Engineer: The target is the anti-CBASS protein Acb1, a phage enzyme that helps viruses escape a bacterial immune system by destroying its nucleotide signals. The surface our binder covers is mostly helical, with acidic side chains set among aromatic and aliphatic ones, and strands and loops at its edge add a lysine, another phenylalanine and some glutamates. The binder is an 83-residue minibinder. Here are the two starting sequences.

Target, Acb1: MTPFRESVKGTYAAVKFTEDTLDRIEKLQEFYDLPNAVPRDKLHSTILYSRVYVPFIPEEGEKFLGSLCHLKVFETQSGTNALVLAFESDYMQFRHDIGTALGATWDYPEYVPHITLSYDVGARKFGTDLEFDLEIVRSHEYVEDLDLEWTTKL

Starting binder: QPPPPLSAEQMAKIADAMAAYFNSLKKRRKGGDEEDNLIAQIEWLMQQAKKMKKNGDDDDEEEIQNLLLQVFILLKKLEKSLQ

Folding the sequences together gives this model.
């Protein structure tokens, strides 16, 4: 039995997309015939993954976030090769910066807005002309607590 | 449920985030009277917030929050004028 040491509540914030944006993303997933494609109801883009609580207030309502997209393969900590759709968004950067101003942590040196399209594409390669326009429209933001637990190494 | 008060440091960082976003919007300006008026108002309010955060006075926190709310409202108006 792991002794209770500390219950750490972090903050997760993300966006969901409009039906039209979800339709466009699904067509992209179908075009590439992606293995392990992220289901429609799981498509999102993270604003914050903070190891400490912050009082981030989620915005309601539709918002155009950007349109300049490109595909990247990202090696996860578990060793899978996720395919992400990175998109340029001054507004997502702004929302992220509000969160860090409130004290949110971020595990990486930079924030890159993105949508995971596939949990694992295996060894599949993607070509050099992967930059394109795809309108990304948020339907709303949402915020959840992260239940982060620590165990002693002892 | 009222949120806990923000520190002057946190509000200064929020003002910096708003300034960065404002600068990105200014790059898209097309030069009209409404845009120029909104930009001037935002610049003036950001300057007032900057003066107050340099003081670090706890009594100014509510005024700084009100200024930042006004900046946010004007940023939304500027966004609409740029479409």
């Amino acid at each position: 039995m792991t002794p209770f040491r500390e219950s750490v509540k972090g903050t997760y914030a993300a966006v969901k997309f409009t039906e039209d944006t979800l339709d466009r993303i699904e067509k992209l997933q179908e075009f590439y015939d992606l293995p392990n494609a992220v289901p429609r109801d799981k498509l999102h883009s993270t604003i914050l993954y903070s190891r400490v609580y912050v009082p981030f207030i989620p915005e309601e309502g539709e918002k155009f976030l950007g349109s300049l997209c490109h595909l990247k393969v990202f090696e996860t900590q578990s060793g899978t090769n996720a395919l992400v759709l990175a998109f340029e968004s001054d507004y997502m950067q702004f929302r992220h910066d509000i969160g860090t101003a409130l004290g949110a942590t971020w595990d990486y040196p930079e924030y890159v807005p993105h949508i995971t399209l596939s949990y694992d594409v295996g060894a599949r390669k993607f070509g050099t002309d992967l930059e394109f326009d795809l309108e990304i429209v948020r339907s709303h933001e949402y915020v959840e607590d992260l239940d982060l637990e620590w165990t002693t190494k002892l | 449920q009222p949120p806990p008060p923000l520190s002057a440091e946190q509000m200064a960082k929020i003002a910096d985030a708003m300034a960065a976003y404002f600068n990105s919007l200014k790059k898209r300006r097309k030069g009209g009277d409404e845009e120029d008026n909104l930009i001037a108002q935002i610049e003036w309010l950001m300057q007032q917030a900057k003066k107050m955060k340099k003081n670090g006075d706890d009594d100014d926190e509510e005024e700084i929050q009100n200024l930042l709310l006004q900046v946010f409202i004007l940023l939304k108006k500027l966004e609409k004028s740029l479409q």

What holds them together at the outset?

Analyst: Two binder helices do the work. On helix 1, Ile14 lies against the target's Ile98, Ala17 against Phe94 and Asp97, and Met18 against Phe94. Tyr21 touches Asp90, Tyr91 and Phe94, and Ser24 sits by Asp90. Near the start of that helix, Gln10 hydrogen-bonds to the backbone of Leu102 and Lys13 rests on Ala101. On helix 3, Phe72 meets Phe94, and Glu79 forms a salt bridge with Lys63. Keep in mind that nothing here was tested in the lab: the structures and the effects on binding are all a model's predictions.

Engineer: How is the thermodynamic favourability of binding affected by Ala17 to Gly together with Arg28 to Met, both on helix 1?

Analyst: It is predicted to go down, by a large margin, so the starting design stays the best so far. Ala17 had been touching the target's Phe94 and Asp97, while Arg28 had no steady contact. The model can't place this mutant on the target with confidence, so there are no new contacts to trust. Glycine removes the small side chain that met Phe94, which may contribute, but the two substitutions came together and the loss can't be assigned to either.

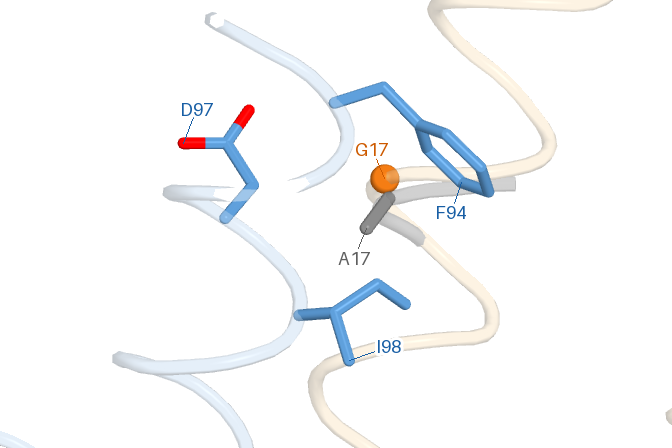
Ala17 to Gly, laid onto the earlier design's pose, with the old side chain gray, the new one orange and the target's Phe94, Asp97 and Ile98 blue. In every panel, a dashed line is a polar contact in that particular model; the description keeps to bonds found in a majority of the models.

Engineer: Would Met18 to Asn be a step backward for this binder?

Analyst: Yes, a big one: predicted binding is far worse, and the best design so far keeps Met18. That residue sits on helix 1 with its side chain against the target's Phe94. With asparagine there, the model loses confidence in how the binder docks. This substitution was made alone, so the loss belongs to it. The likely reason is polarity, since a short amide is a poor partner for a phenylalanine ring.

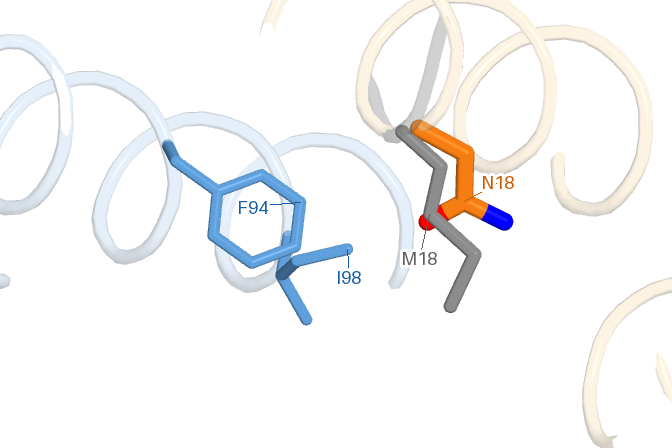
Met18 to Asn, shown with the target's Phe94 and Ile98.

Engineer: Give me a call on Ser24 to Arg with Glu79 to Asp: keep, cut, or indifferent?

Analyst: Keep; binding is predicted to improve, and this mutant becomes the best design so far. On helix 1, Ser24 had touched only the target's Asp90, whereas Arg24 reaches both Asp90 and Gln93. On helix 3, Asp79 holds the same salt bridge to Lys63 that Glu79 had. Elsewhere, the binder's Gln83 now touches Phe64, and Gln10 loses its hydrogen bond to the backbone of Leu102. A positive side chain beside Asp90 makes sense on charge, though the pair doesn't show which substitution brought the gain.

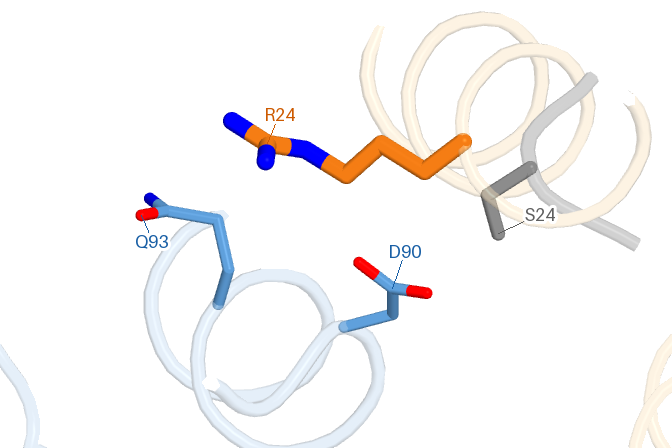
Ser24 to Arg, shown with the target's Asp90 and Gln93.

Engineer: How is the thermodynamic favourability of binding affected by Arg24 to Gln plus Gln83 to Arg?

Analyst: It is expected to fall sharply, so both substitutions are dropped. Before them, Arg24 lay along the target's Asp90 and Gln93, and Gln83, in a loop near the binder's end, touched Phe64. Afterward the model has no reliable placement for the binder. Glutamine gives up the positive charge near Asp90, and arginine brings a charge to a spot beside a phenylalanine. Either could hurt, and this mutant can't separate them.

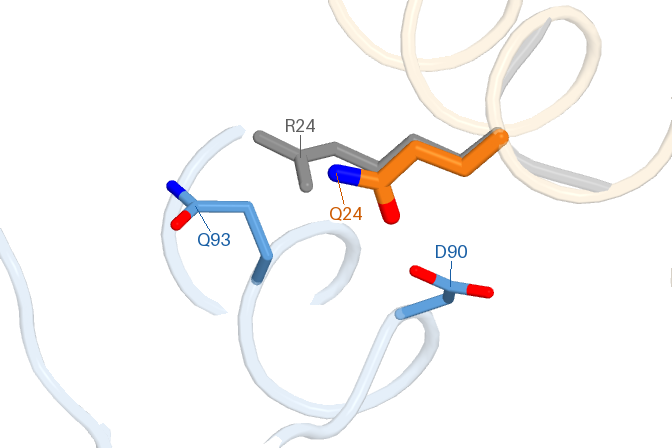
Arg24 to Gln, laid onto the earlier design's pose, with the target's Asp90 and Gln93.

Engineer: Would Arg24 to Gly, on its own, be a step backward for this binder?

Analyst: No, more like standing still: predicted binding is about the same, and the best design so far keeps Arg24. Glycine leaves only a marginal contact with the target's Asp90 and none with Gln93, while Ala17 picks up Phe94. The arginine's contacts therefore seem to be worth little in the prediction, at least when nothing unfavorable replaces them.

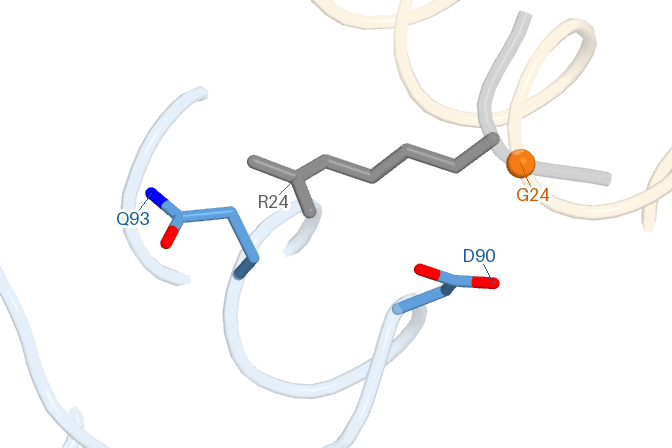
Arg24 to Gly, shown with the target's Asp90 and Gln93.

Engineer: Give me a call on Ile14 to Pro with Phe72 to Tyr: keep, cut, or indifferent?

Analyst: Cut; binding is predicted to worsen greatly. Ile14, on helix 1, had rested on the target's Ile98, and Phe72, on helix 3, on Phe94. The mutant has no dependable docked arrangement. Proline is well known for disrupting helices, so it is the natural suspect. Still, Phe72 to Tyr was made at the same time, and its own effect stays unknown.

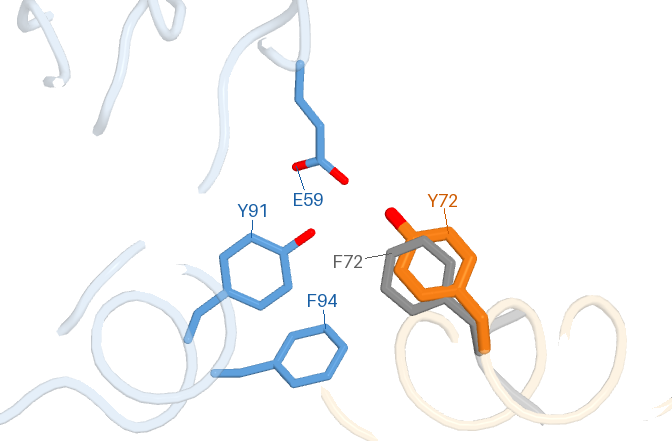
Phe72 to Tyr, laid onto the earlier design's pose, with the target's Glu59, Tyr91 and Phe94.

Engineer: How is the thermodynamic favourability of binding affected by Glu61 to Tyr and Phe72 to Arg, both on helix 3?

Analyst: It goes down in the prediction, plainly but not drastically, and the best design so far is unchanged. Residue 61 has no steady contact with the target before or after. At 72, the phenylalanine's contact with Phe94 is replaced by a salt bridge from Arg72 to the target's Glu59, with the target's Arg95 uncomfortably near. Lys76 also gains a contact with Tyr91. Repulsion between the two arginines may offset the new salt bridge, though Glu61 to Tyr could also have played a part.

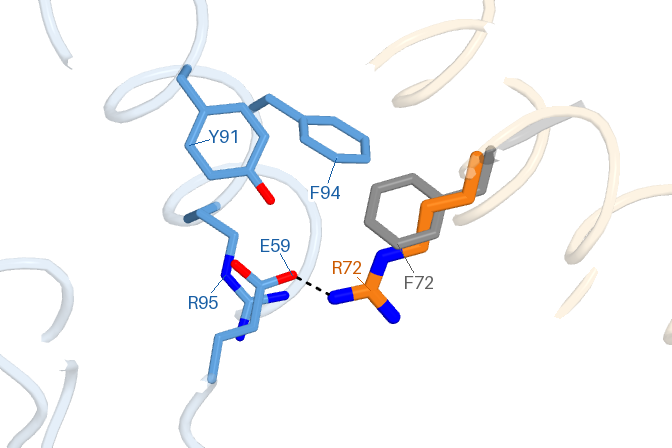
Phe72 to Arg, shown with the target's Glu59, Tyr91, Phe94 and Arg95.

Engineer: Would Tyr21 to His be a step backward for this binder?

Analyst: Yes, a long one: binding is predicted to be far worse. Tyr21 is at the center of helix 1's contacts, touching the target's Asp90, Tyr91 and Phe94. With histidine in its place, the model no longer settles on a docked position. Histidine has a ring too, but a smaller and more polar one, which probably suits the two aromatic neighbors less well. The substitution was made alone, so the loss is its own.

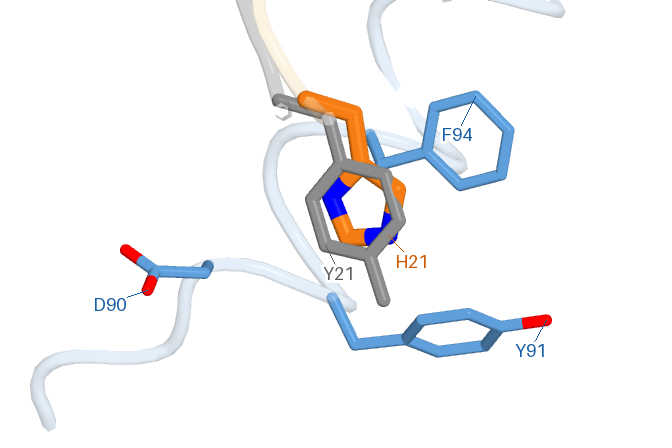
Tyr21 to His, shown with the target's Asp90, Tyr91 and Phe94.

Engineer: Give me a call on Arg24 to Glu: keep, cut, or indifferent?

Analyst: Cut; binding is predicted to worsen by a large margin. Arg24 had been lying against the target's Asp90 and Gln93, and with glutamate the docked arrangement can't be trusted. The probable cause is charge, because glutamate puts a negative group where the target already has one. Glycine at this position was roughly neutral, which fits: an empty position is tolerated better than a repelling one.

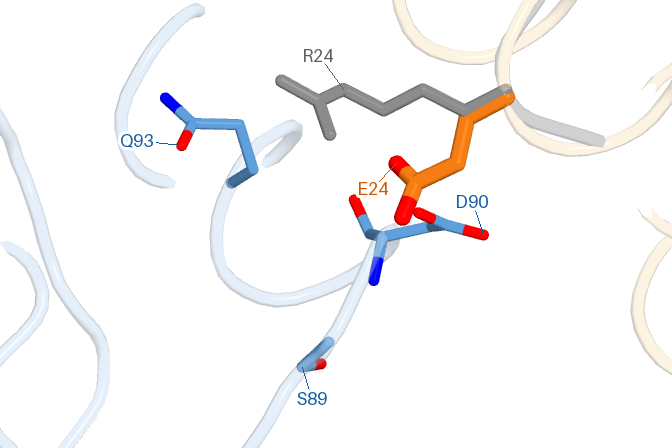
Arg24 to Glu, laid onto the earlier design's pose, with the target's Ser89, Asp90 and Gln93.

Engineer: How is the thermodynamic favourability of binding affected by Tyr21 to Gln with Lys76 to Asp?

Analyst: It is predicted to drop steeply, so Tyr21 and Lys76 both stay. Tyr21 had its three contacts with the target's Asp90, Tyr91 and Phe94, whereas Lys76, on helix 3, had only a fleeting one with Tyr91. No confident placement survives the change. Losing the aromatic ring at 21 is a plausible reason, in line with the histidine result, but the substitution at 76 prevents a clean verdict.

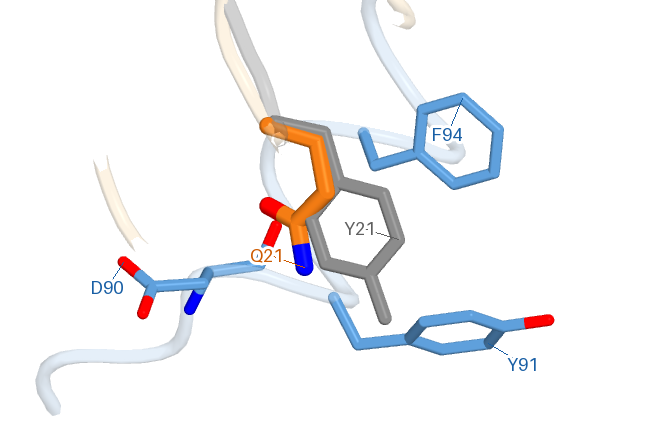
Tyr21 to Gln, laid onto the earlier design's pose, with the target's Asp90, Tyr91 and Phe94.

Engineer: Would Arg24 to Asn be a step backward for this binder?

Analyst: Yes, binding is predicted to worsen, though less than with glutamate. Asn24 still touches the target's Asp90 and hydrogen-bonds to it, but it gives up Gln93. Around it, Gln10 regains its hydrogen bond to the backbone of Leu102 and Ala17 touches Phe94. Against that, Tyr21 loses Asp90, Arg28 loses a salt bridge with Asp90, and Gln83 loses Phe64. Missing charge can't be the whole story, since glycine lacks it too and came out level. The contacts don't settle why asparagine does worse.

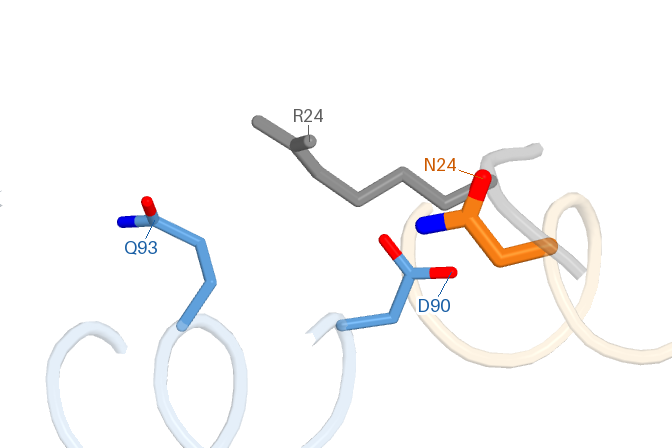
Arg24 to Asn, shown with the target's Asp90 and Gln93.

Engineer: Give me a call on Ile14 to Leu: keep, cut, or indifferent?

Analyst: Cut; binding is predicted to worsen, by a moderate step. Leu14 keeps the contact with the target's Ile98 and even adds one with Ala101, so the contact list alone would suggest no harm. The two side chains are equally greasy and the same size, differing only in where they branch. Shape may matter here, but the contacts don't explain the loss.

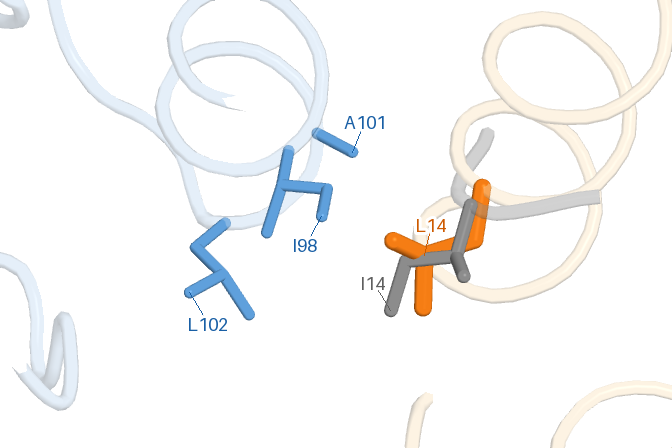
Ile14 to Leu, shown with the target's Ile98, Ala101 and Leu102.

Engineer: How is the thermodynamic favourability of binding affected by Ala17 to Tyr plus Gln83 to Phe?

Analyst: It is expected to go down heavily, and neither substitution is carried forward. In the best design so far, Ala17 touches the target's Asp97 and Gln83 touches Phe64. The mutant can't be docked with confidence. Tyrosine is far bulkier than alanine and may simply not fit between helix 1 and the target. That is only an inference, as the change at 83 was made alongside it.

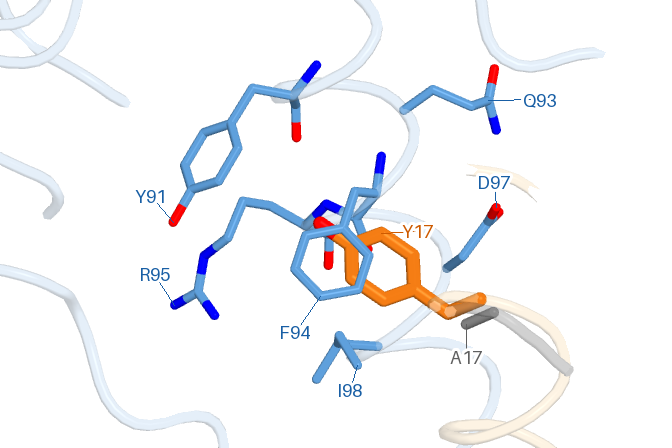
Ala17 to Tyr, laid onto the earlier design's pose, with the target's Tyr91, Gln93, Phe94, Arg95, Asp97 and Ile98.

Engineer: Would Ile14 to Leu combined with Arg24 to Glu be a step backward for this binder?

Analyst: Yes, a large one, according to the prediction. The contacts of Ile14 with the target's Ile98, and of Arg24 with Asp90 and Gln93, give way to a placement the model doesn't trust. Both substitutions have been seen alone: leucine cost something, glutamate a great deal. The negative charge facing Asp90 could account for most of this loss, and leucine evidently doesn't rescue it.

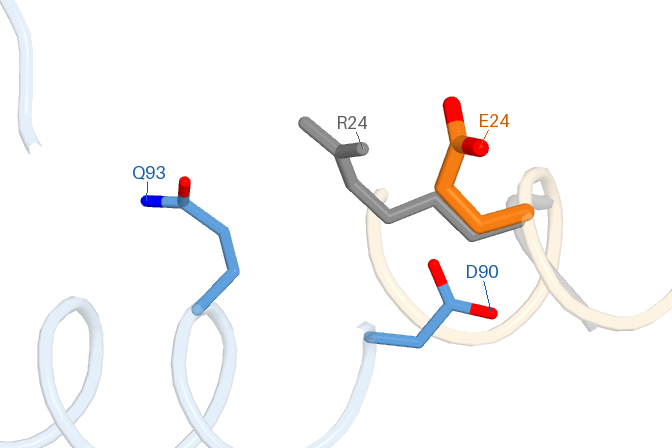
Arg24 to Glu, laid onto the earlier design's pose, with the target's Asp90 and Gln93.

Engineer: Give me a call on Lys80 to Asp, on helix 3: keep, cut, or indifferent?

Analyst: Keep; binding is predicted to improve, and this mutant is the new best design so far. Lys80 had no steady contact with the target. Asp80 forms a salt bridge with the target's Lys63, the same lysine that Asp79 engages, and Lys76 now touches Tyr91. Swapping a positive charge for a negative one near a lysine is the likely reason, and here the gain belongs to a single substitution.

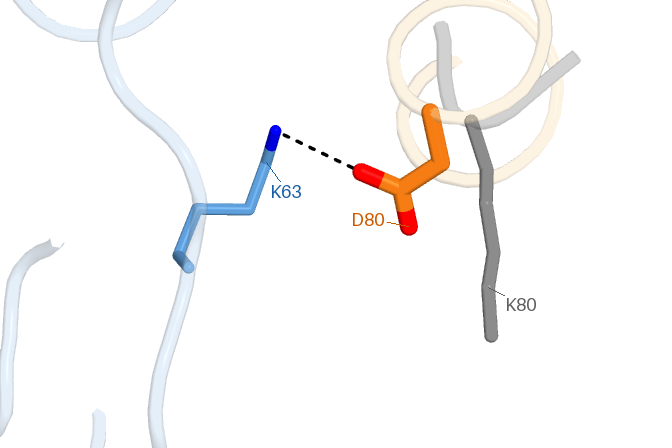
Lys80 to Asp, shown with the target's Lys63.

Engineer: How is the thermodynamic favourability of binding affected by Tyr21 to Phe with Lys76 to Tyr?

Analyst: It goes up in the prediction, so both substitutions are carried forward in a new best design so far. Phe21 keeps all three of Tyr21's contacts, with the target's Asp90, Tyr91 and Phe94, so the hydroxyl appears dispensable. Lys76 had a salt bridge with Glu59 and a contact with Tyr91. Tyr76 gives up the first, keeps the second and adds Lys63. An aromatic side chain beside Tyr91 is a sensible match, but the gain belongs to the pair.

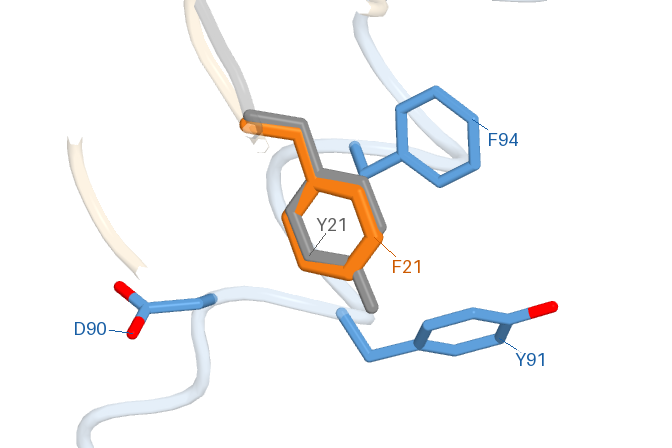
Tyr21 to Phe, shown with the target's Asp90, Tyr91 and Phe94.

Engineer: Would Ala17 to Thr with Tyr76 to Asp be a step backward for this binder?

Analyst: Yes, predicted binding is far worse, and the best design so far stands. Yet the contacts look respectable: Thr17 touches the target's Phe94, Asp97 and Ile98, where Ala17 touched only Asp97, and Asp76 makes a salt bridge with Lys63. What disappears is Tyr76's contact with Tyr91. That may matter, but the contacts don't account for so large a drop, and the two substitutions can't be told apart.

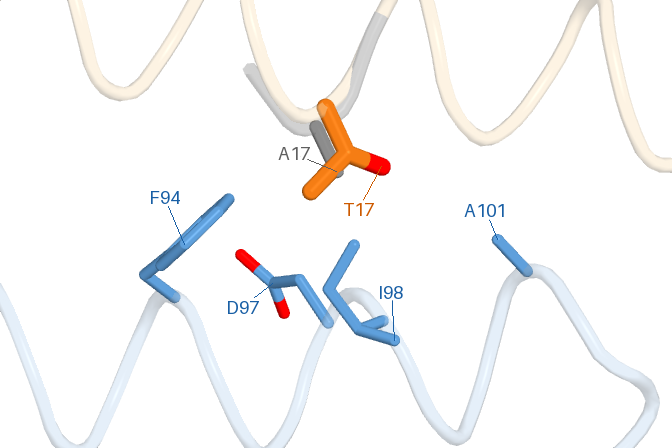
Ala17 to Thr, shown with the target's Phe94, Asp97, Ile98 and Ala101.

Engineer: Which design comes out on top, then?

Analyst: The mutant with Phe21 and Tyr76, which also carries Arg24, Asp79 and Asp80 from earlier rounds. Its predicted binding is far better than the starting design's, and the model is confident in its interface.

Final binder: QPPPPLSAEQMAKIADAMAAFFNRLKKRRKGGDEEDNLIAQIEWLMQQAKKMKKNGDDDDEEEIQNLLLQVFILLYKLDDSLQ

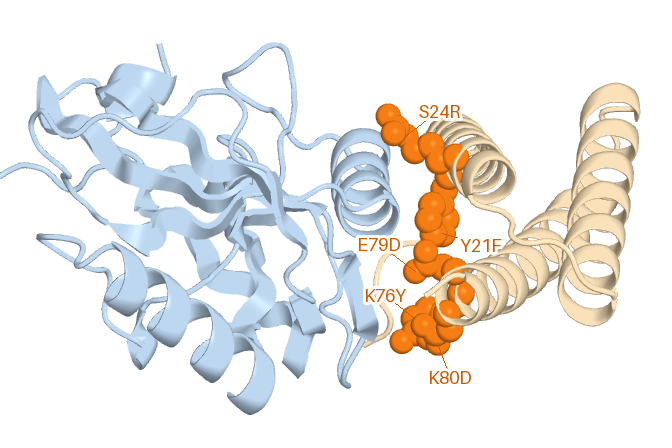
The whole final complex, with the target pale blue, the binder pale orange and the side chains that differ from the start as orange spheres.

Engineer: What does this target want from a binder?

Analyst: The predictions favor a greasy stripe along helix 1, facing the target's Phe94, Tyr91 and Ile98. Met18 should stay nonpolar, as asparagine alone was very costly. Position 21 wants a phenylalanine or tyrosine ring, and histidine is a poor substitute. Ile14 is preferred over leucine, for reasons the contacts don't show. Ala17 is best left alone: glycine, tyrosine and threonine all appeared in mutants that did much worse, though always with a second substitution.

At 24, beside the target's Asp90, arginine is a reasonable choice and glycine is predicted to do about as well. Asparagine is worse, and glutamate should be avoided.

On helix 3, the target's Lys63 calls for acids. Asp80 earned its place alone, while Asp79 keeps a salt bridge that was there from the start. Tyr76 looks good next to Tyr91, with the caveat that it arrived together with Phe21, and aspartate there featured only in mutants that fared badly. Phe72, against Phe94, and Gln83, by Phe64, are safest unchanged, since every mutant altering them was predicted to be worse, but none tested them alone.